The target is the DUF6318 domain-containing protein from Aeromicrobium: MRTLATAVVASLALSLAACSEDEPRERPDASSEATVRPPSSPPPARPAGMTADSPQGVTDFVSYYLKVLSYAHLTGNTEELGRLSDLSCSACQSYVSAIDELAKDGGTITGGTRTFSGARVRYSGSGGESLLTINVKIGSGTRQATPASEKVRIAASEMRLTFGVKGTGADRRISRIFQGDPT
The starting binder, the first parent sequence, is a minibinder of 68 residues: DDLAEFLLKLIIIQMRFDRETYQIEEKAGNKDDKKKAKKEIKKAYKAFFKAFKKLMKEYNAKNEKEAQ

Predicted structure:
């Protein structure tokens, strides 16, 4: 039986391949696929500090990205998440596609609050790529695949992640996410 | 939920691939080694795609059982 999951998985694979072989950033066509209709609750407000040209500004931006990621899981609305994500960030695009798929039949995830510690910043000024390496703790949560489905517990977890951040001011975007330290 | 587990596992193998490509690019350092780095990234991508296909098979097998 054909499923929407198969189509979404194929899209994720294509995005990863394009990202790994795409040298120049051409005109993005993915921006036209942003969610047309926001949910009733608004996304977290952008803190003023996330645009600062400093190591703290990079840290504040990634902190905001994590809050938006949790908001997207909770609401199914990936619009702001997509705006914070560069087209070259394959992990970012995978998060957007995965959340869209998980939300399709009215699916929800509650809990799973993301906090972080142990920040290590390699700062690059003037819009170059900075790296932030952090331990991300994801609180326990609950998944419901449809409004009629049984609730399933999601265990708490922790991962060490490195975020690439490029751009300046309001144009900052996550350029890459990978597991572990850069070295 | 099989779908959520599948998508989480997929993102994790992608992040491991992205770490490998970052490290290959950083090790190359010099611009003249770009051609060598591209070849190494192609090998890493083939390994990732093999892992992706395996994960896909496992997911499809679970859905095939449930459809019966």
């Amino acid at each position: 039986m054909r499923t929407l999951a198969t189509a979404v998985v194929a899209s994720l694979a294509l995005s990863l391949a394009a990202c790994s072989e795409d040298e120049p950033r051409e005109r993005p066509d993915a921006s036209s696929e942003a969610t047309v209709r926001p949910p009733s609750s608004p996304p977290p407000a952008r803190p003023a500090g996330m645009t600062a040209d400093s190591p703290q500004g990079v840290t504040d931006f990634v902190s905001y990205y994590l809050k938006v990621l949790s908001y997207a899981h909770l609401t199914g609305n990936t619009e702001e998440l997509g705006r914070l994500s560069d087209l070259s960030c394959s992990a970012c695009q995978s998060y957007v596609s995965a959340i869209d798929e998980l939300a399709k039949d009215g699916g929800t995830i509650t809990g799973g609050t993301r906090t972080f510690s142990g920040a290590r910043v390699r700062y690059s000024g003037s819009g170059g790529e900075s790296l932030l390496t952090i331990n991300v703790k994801i609180g326990s949560g609950t998944r419901q695949a449809t409004p009629a489905s049984e609730k399933v517990r999601i265990a708490a977890s922790e991962m060490r992640l490195t975020f690439g951040v490029k751009g300046t001011g309001a144009d900052r975007r996550i350029s890459r996410i990978f597991q572990g330290d850069p070295t | 939920d099989d779908l959520a587990e599948f998508l989480l596992k997929l993102i994790i193998i992608q992040m491991r691939f992205d770490r490998e490509t970052y490290q290959i690019e950083e090790k190359a350092g010099n611009k003249d080694d770009k051609k060598k780095a591209k070849k190494e990234i192609k090998k890493a991508y083939k390994a990732f795609f093999k892992a992706f296909k395996k994960l896909m098979k496992e997911y499809n097998a679970k859905n095939e059982k449930e459809a019966q």
The structures and the effects on binding described here all come from computer prediction, not from laboratory measurement.

Trial 1 makes the mutation Y22L in the binder's first helix. Tyr22 hydrogen-bonds to target Arg122 and packs against target Leu131, Arg176, Phe178 and Pro182. The Y22L variant is predicted to associate with the target far less readily than the parent sequence, which stays as it is. The model finds no arrangement it can trust, so Leu22 has no contacts to read. Leucine lacks both the aromatic ring and the hydroxyl of tyrosine, and either loss could plausibly hurt here.

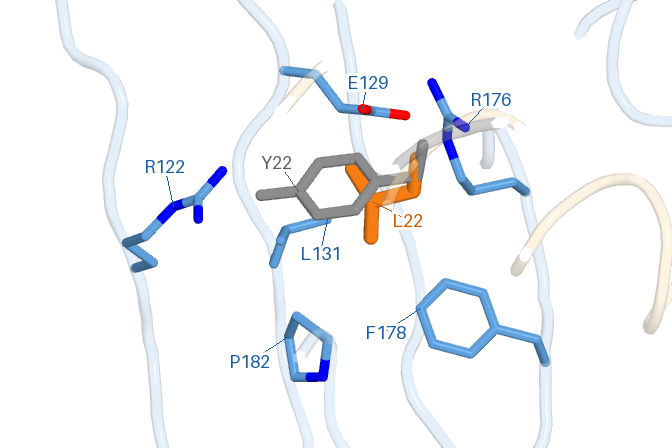
Y22L in close-up, with the old side chain in gray, the new one in orange and target residues, including Arg122, Leu131, Arg176, Phe178 and Pro182, in blue. Throughout, dashed lines are the polar contacts of just the one model drawn; the description keeps to bonds found in a majority of the models.

Trial 2 makes the mutation N63K, near the end of the second helix, where Asn63 has no lasting contact with the target. Once N63K is introduced, the interaction between binder and target is predicted to strengthen, and the mutation is carried forward. Lys63 does not settle against the target either, so the contacts do not explain the gain.

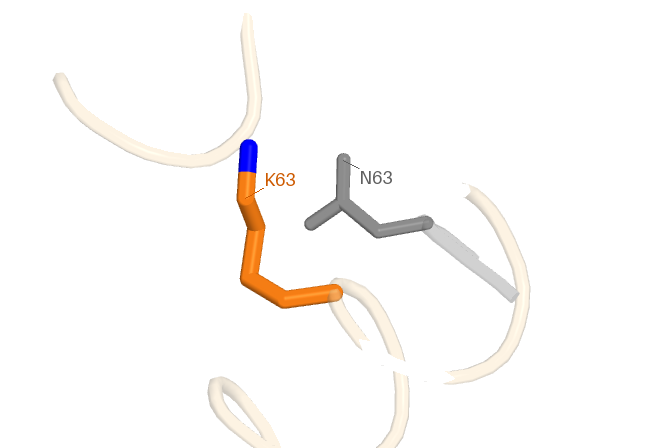
N63K in close-up, with no target residue near enough to be drawn.

Trial 3 makes two mutations together in the first helix, E5D and L8Y. Neither Glu5 nor Leu8 holds a steady contact with the target. The double mutant is likely a better binder than the parent sequence, by prediction, and both mutations are kept. Tyr8 now hydrogen-bonds to target His73 and packs against target Leu102 and Ile109, while the binder's Ala4 also gains contact with Leu102. Asp5 still touches nothing steadily. Tyrosine offers both an aromatic ring and a polar hydroxyl, which may suit this mixed patch, but the trial does not separate the two mutations.

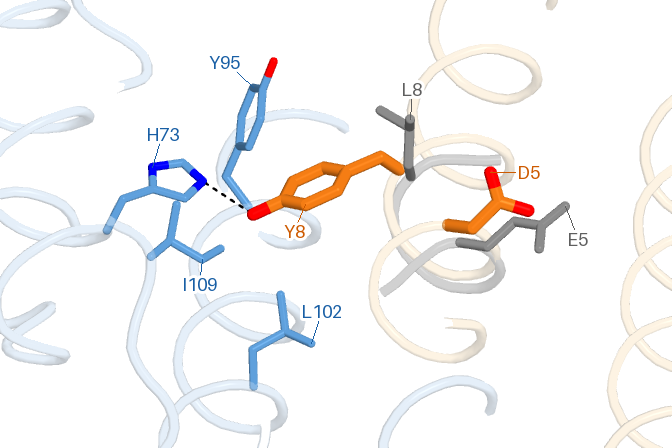
L8Y and E5D in close-up, with target residues His73, Tyr95, Leu102 and Ile109.

Trial 4 makes the mutation Y45W in the second helix, where Tyr45 only grazes target Leu16. Placed in the parent sequence, Y45W is predicted to be unfavorable to binding, and it is dropped. Trp45 does pack against Leu16, and the binder's Asp1 picks up target Ala145. In exchange, Asp1 no longer packs against target Arg143, and Leu3 and Ala4 both let go of target Leu102. The larger side chain perhaps gains less locally than the binder loses elsewhere.

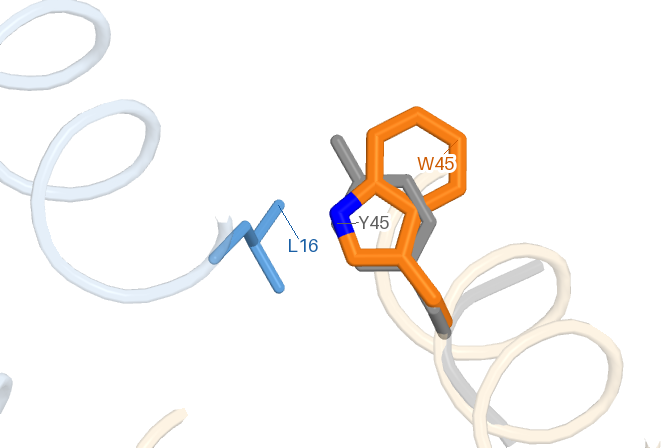
Y45W in close-up, with target residue Leu16.

Trial 5 makes the mutation K63R, at a position where Lys63 has no steady target contact. With K63R, the binder is predicted to become neither clearly tighter nor clearly weaker, and the parent sequence keeps Lys63. Arg63 remains without a steady contact. Elsewhere, Met15 gains packing against target Gln179, and Gln23 gains a hydrogen bond to the backbone of target Thr183. Since both side chains are positively charged, the swap may simply change little.

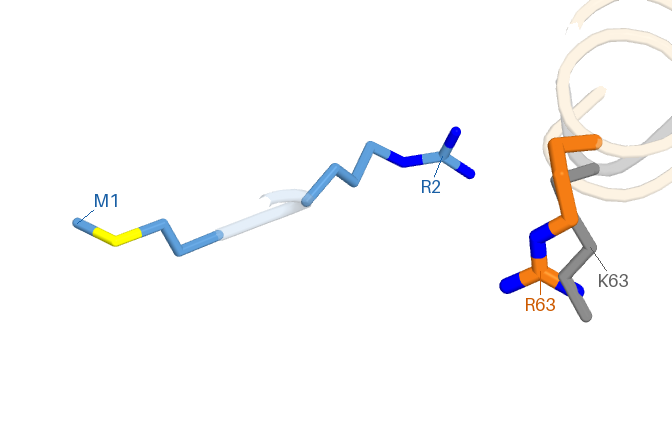
K63R in close-up, with target residues Met1 and Arg2.

Trial 6 makes the mutation M15F in the first helix. Met15 packs against target Ala91, Tyr95, Ile177 and Phe178. After M15F, the binder is predicted to show a loss in affinity relative to the parent sequence, so Met15 stays. Yet Phe15 keeps all four neighbors and adds target Met159 and Leu161, while Arg19 gains a hydrogen bond to the backbone of Gln179 and Glu25 a salt bridge with Arg176. The contact list does not account for the loss; one possibility is that the bulkier ring fits this pocket less comfortably.

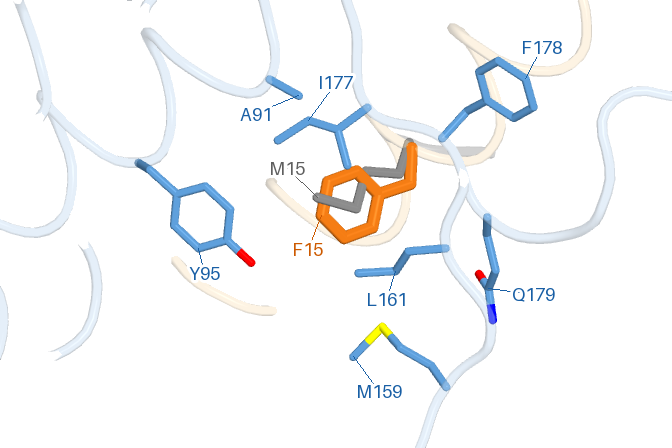
M15F in close-up, with target residues including Ala91, Tyr95, Met159, Leu161, Ile177 and Phe178.

Trial 7 makes the mutation R19N in the first helix. Arg19 packs against target Phe178 and Gly180 and hydrogen-bonds to the backbone of target Asp181 and Thr183. The R19N variant is predicted to associate far less readily than the parent sequence, and it is not kept. Asn19 touches Phe178 and Gln179 and hydrogen-bonds only to the backbone of Gln179. Farther away, Leu3, Tyr8 and Met15 gain target Glu101, Ala98 and Leu161 respectively, but Asp1 loses its packing on Arg143, and Leu3 and Leu7 lose Leu102. Asparagine is shorter and uncharged, so it probably cannot replace arginine's reach.

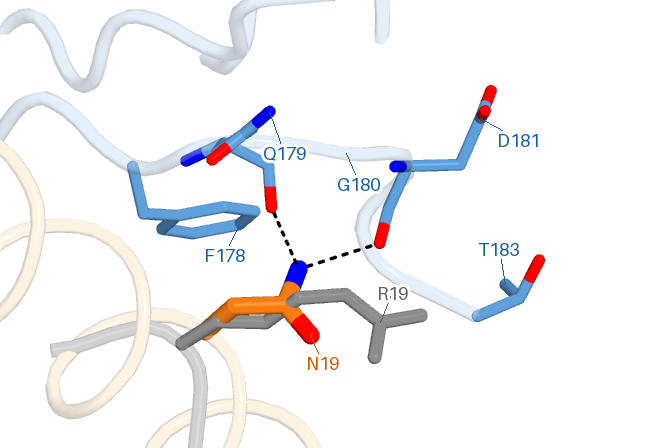
R19N in close-up, with target residues Phe178, Gln179, Gly180, Asp181 and Thr183.

Trial 8 makes two mutations, E25I in the first helix and Y59N in the second. Glu25 only brushes target Arg176, and Tyr59 has no steady target contact. Once the pair is introduced, the interaction is predicted to weaken greatly, and the parent sequence is unchanged. Neither Ile25 nor Asn59 finds a lasting contact, and the whole binder sits differently on the target. Leu3 gains Glu101 and Tyr8 packs against His73, but Asp1 loses both its packing and its salt bridge with Arg143, and Leu3 loses Leu102. E25I removes a negative charge near a positive arginine, which may contribute, though the two mutations cannot be told apart.

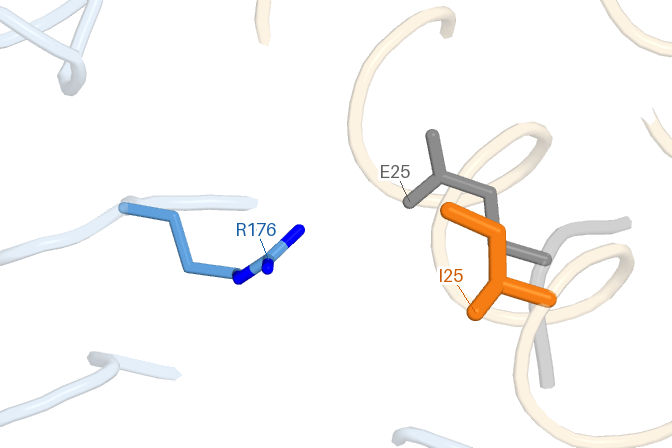
E25I in close-up, with target residue Arg176.

Trial 9 makes the mutation Y59K alone, again at a position without steady target contact. Y59K gives what is likely a poorer binder than the parent sequence, by prediction, and Tyr59 remains. Lys59 makes no steady contact. Leu3 gains Glu101, and Tyr8 gains packing against His73 and Ala98, while Asp1 loses its packing on Arg143 and both Leu3 and Leu7 lose Leu102. Those distant losses may matter, but nothing at position 59 itself explains them.

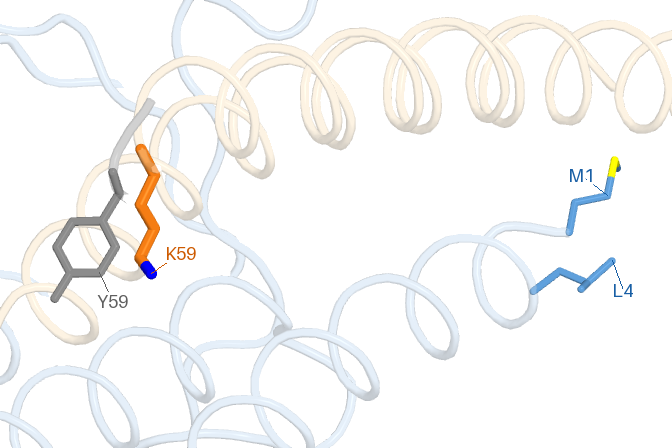
Y59K in close-up, with target residues Met1 and Leu4.

Trial 10 makes the mutation I11V in the first helix, where Ile11 packs against target Ser94 and Tyr95. It seems that I11V is strongly unfavorable to binding in the model, and the parent sequence keeps Ile11. Val11 still meets the same two residues. Around it, Leu3 and Ala4 gain Glu101 and Asp5 forms a salt bridge with Arg143, while Asp1 loses its packing and salt bridge there and Leu3 loses Leu102. Valine is slightly smaller and may fill the space less well, though that hardly accounts for so large a drop.

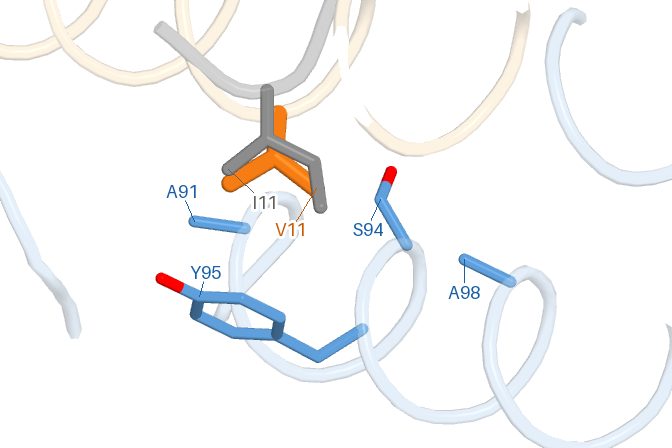
I11V in close-up, with target residues Ala91, Ser94, Tyr95 and Ala98.

Trial 11 makes the mutation Y45F in the second helix, where Tyr45 just grazes target Leu16. With Y45F, the binder is predicted to become neither appreciably tighter nor weaker, and the mutation is not carried forward. Phe45 packs against target Leu12 instead, and Gln14 gains a hydrogen bond to the backbone of Ser90. Phenylalanine keeps the aromatic ring and nearly the same size, which may be why so little changes.

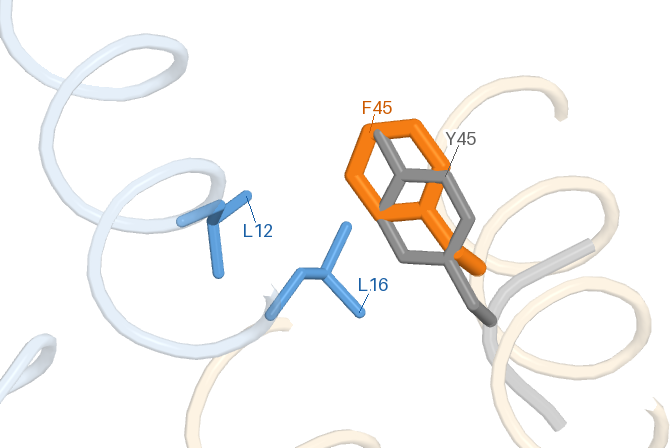
Y45F in close-up, with target residues Leu12 and Leu16.

Trial 12 makes two mutations, D1Y at the binder's start and E25V in the first helix. Asp1 packs against target Arg143 and forms a salt bridge with it; Glu25 only brushes target Arg176. After the pair, the binder is predicted to show a loss in affinity relative to the parent sequence, and neither mutation is kept. Tyr1 and Val25 have no steady target contacts. Asp2 takes up a salt bridge with Arg143, Leu3 gains Glu101 and Tyr8 gains Ala98, but Leu3 and Leu7 lose Leu102. Removing two negative charges near arginines is a plausible cause, with the shares unknown.

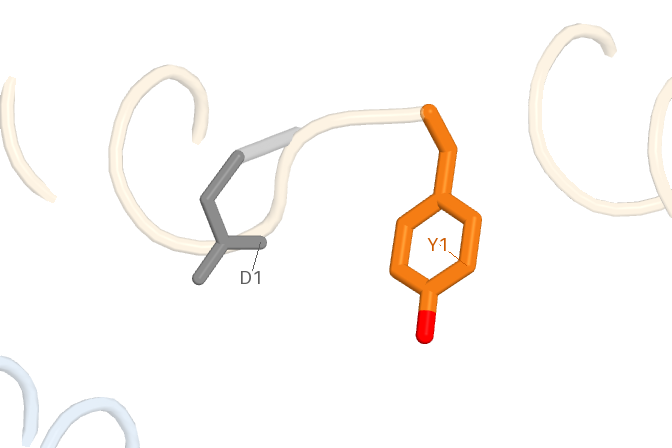
D1Y in close-up, with the old binder laid onto the new arrangement and no target residue near enough to be drawn.

Trial 13 makes the mutation F52K in the second helix, where Phe52 only skims target Val9 and Leu12. The F52K variant is predicted to associate more readily than the parent sequence, and Lys52 is carried forward. Lys52 has no steady target contact. Gln14 gains packing against Ala91 but loses its hydrogen bond to Ser94, and Ala4 loses Leu102. These contacts do not explain the gain; lysine may simply suit this position better if it faces water.

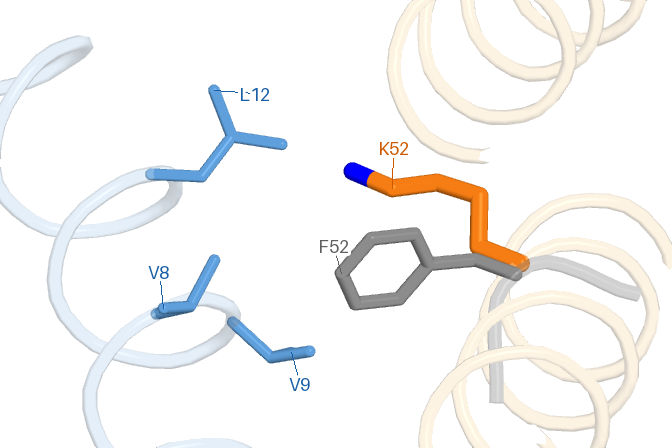
F52K in close-up, with target residues Val8, Val9 and Leu12.

Trial 14 makes two mutations, L7K in the first helix and M56K in the second. Leu7 packs against target Ala98, Glu101 and Leu102, whereas Met56 has no steady target contact. Once both are introduced, the interaction is predicted to weaken, and neither is kept. Lys7 only skims Ala98 and Glu101, Lys56 touches nothing steadily, and the binder settles in a shifted position. Tyr8 exchanges Leu102 for Tyr95 and Ala98, Asp1 loses its packing on Arg143, and Leu3 loses Leu102. A charged side chain is probably a poor substitute for a greasy one beside Leu102, although M56K may also play a part.

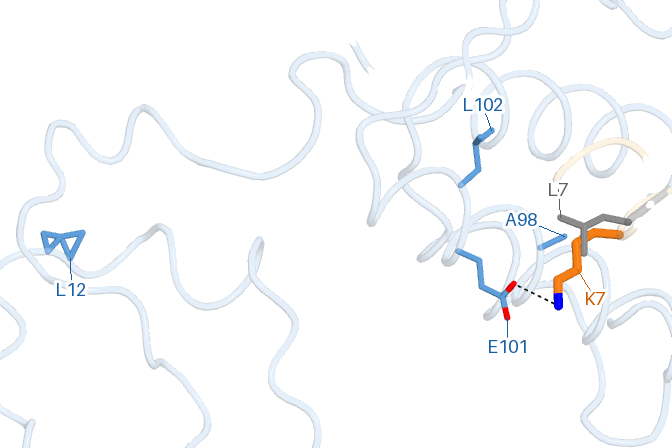
L7K in close-up, with target residues Leu12, Ala98, Glu101 and Leu102.

Trial 15 makes two mutations in the first helix, M15L and F17L. Met15 packs against target Ala91, Tyr95, Ile177, Phe178 and Gln179, and its backbone hydrogen-bonds to the backbone of Gln179; Phe17 has no steady target contact. The double mutant is likely on par with the parent sequence, by prediction, and the parent sequence stands. Leu15 gives up Ala91 and Tyr95, gains Leu161, and keeps the other contacts and the backbone bond, as the binder shifts slightly or more in its seat. Leu17 adds nothing steady. Leucine and methionine are both hydrophobic and similar in size, which fits the small effect.

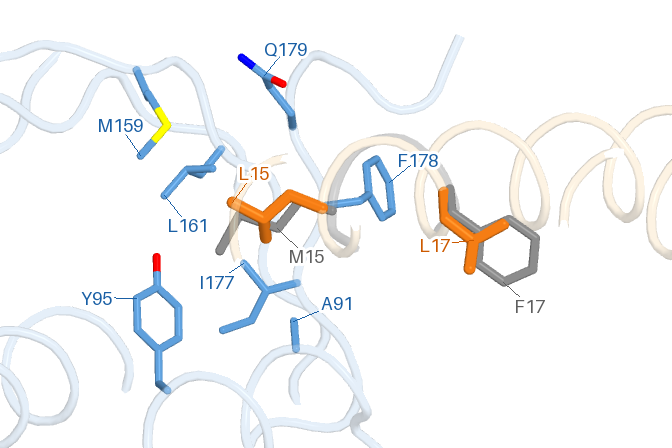
M15L and F17L in close-up, with target residues including Ala91, Tyr95, Leu161, Ile177, Phe178 and Gln179.

Trial 16 makes two mutations in the first helix, L7K and E25Y. Leu7 packs against target Ala98, Glu101 and Leu102, and Glu25 has no steady target contact. Together they seem strongly unfavorable to binding, as modelled, and both are dropped. Lys7 keeps Ala98 and Glu101 and forms a salt bridge with Glu101, but loses Leu102; Tyr25 only grazes target Met1. The binder's placement shifts: Asp1 swaps its packing on Arg143 for a hydrogen bond from its own backbone, Leu3 loses Leu102, and Tyr8 trades Leu102 for Ala98. The new salt bridge apparently does not make up for the other changes.

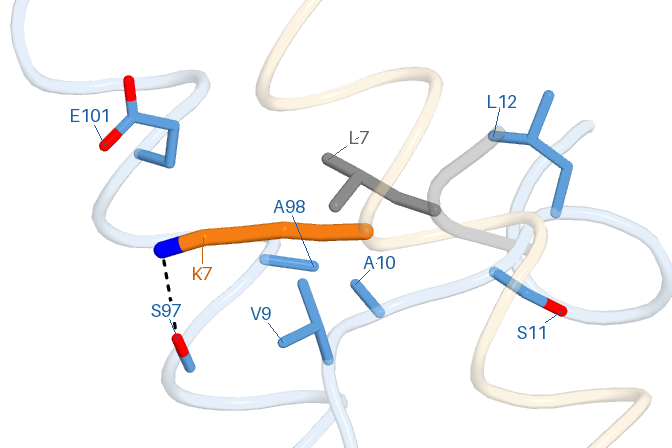
L7K in close-up, with target residues including Leu12, Ala98 and Glu101.

Trial 17 makes two mutations, Y22F in the first helix and E64A in the second. Tyr22 hydrogen-bonds to target Arg122 and packs against target Leu131, Arg176, Phe178 and Pro182; Glu64 has no steady target contact. With both in place, the binder is predicted to become neither notably tighter nor weaker, and the parent sequence is retained. Phe22 keeps all four packing partners but loses the hydrogen bond, while Glu26 gains a salt bridge with Arg122. Ala64 touches nothing steadily. The retained aromatic ring probably preserves most of what this position offers.

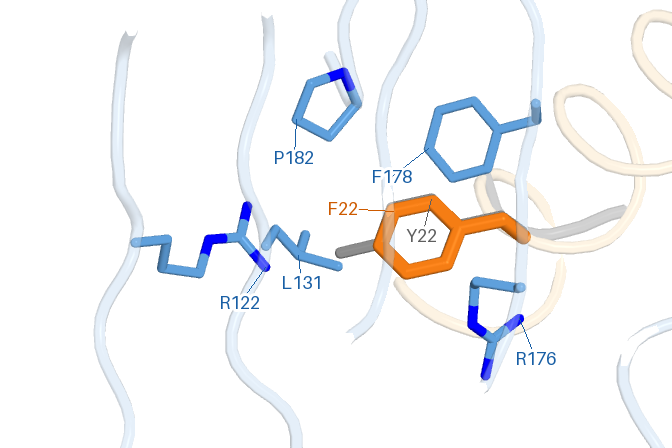
Y22F in close-up, with target residues Arg122, Leu131, Arg176, Phe178 and Pro182.

The best design overall is the parent sequence left by trial 13, which carries E5D, L8Y, F52K and N63K and is predicted to bind far better than the starting binder: DDLADFLYKLIIIQMRFDRETYQIEEKAGNKDDKKKAKKEIKKAYKAFFKAKKKLMKEYNAKKEKEAQ

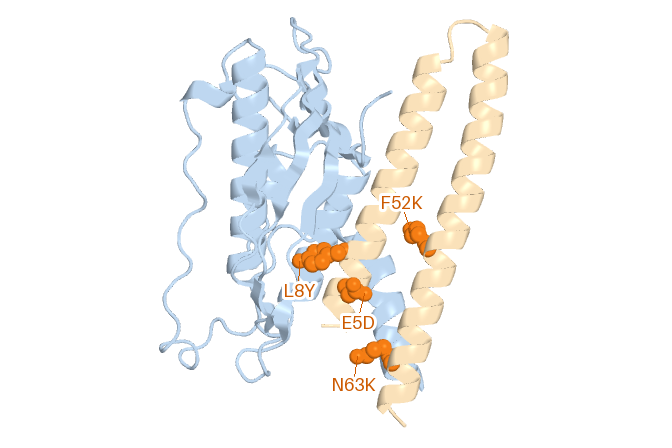
The whole final complex, with the target in pale blue, the binder in pale orange and the side chains that differ from the start shown as orange spheres.

What this target wants, according to the predictions, is a first helix that carries nearly all of the interface. Position 22 favors an aromatic side chain against Leu131, Arg176, Phe178 and Pro182: leucine fares far worse, while phenylalanine, tested alongside E64A, holds level. Position 19 favors arginine, long and charged enough to reach the backbone around Gln179 to Thr183. Position 11 favors isoleucine, and even the small step to valine is costly. Position 15 favors a flexible hydrophobic side chain such as methionine, with leucine apparently tolerated and phenylalanine not.

Toward the start of that helix, position 7 appears to need a hydrophobic side chain near Ala98 and Leu102, since lysine loses ground in both trials, though each time with a companion mutation. Tyrosine at position 8 looks useful near His73 and Leu102, but it arrived together with E5D. Negative charges at positions 1 and 25, close to Arg143 and Arg176, seem worth keeping; every replacement there came paired with another, so this advice is less certain.

The second helix mostly stays off the target, yet it is not free to change at will. Lysine is favored at positions 52 and 63, with arginine equivalent at 63. Tyr59 is better left alone, and at position 45 phenylalanine is tolerated while tryptophan is not. The contacts leave most of these effects unexplained. They also give a warning: a new contact, even a salt bridge, does not guarantee a better predicted binder if the rest of the interface has to shift to make it.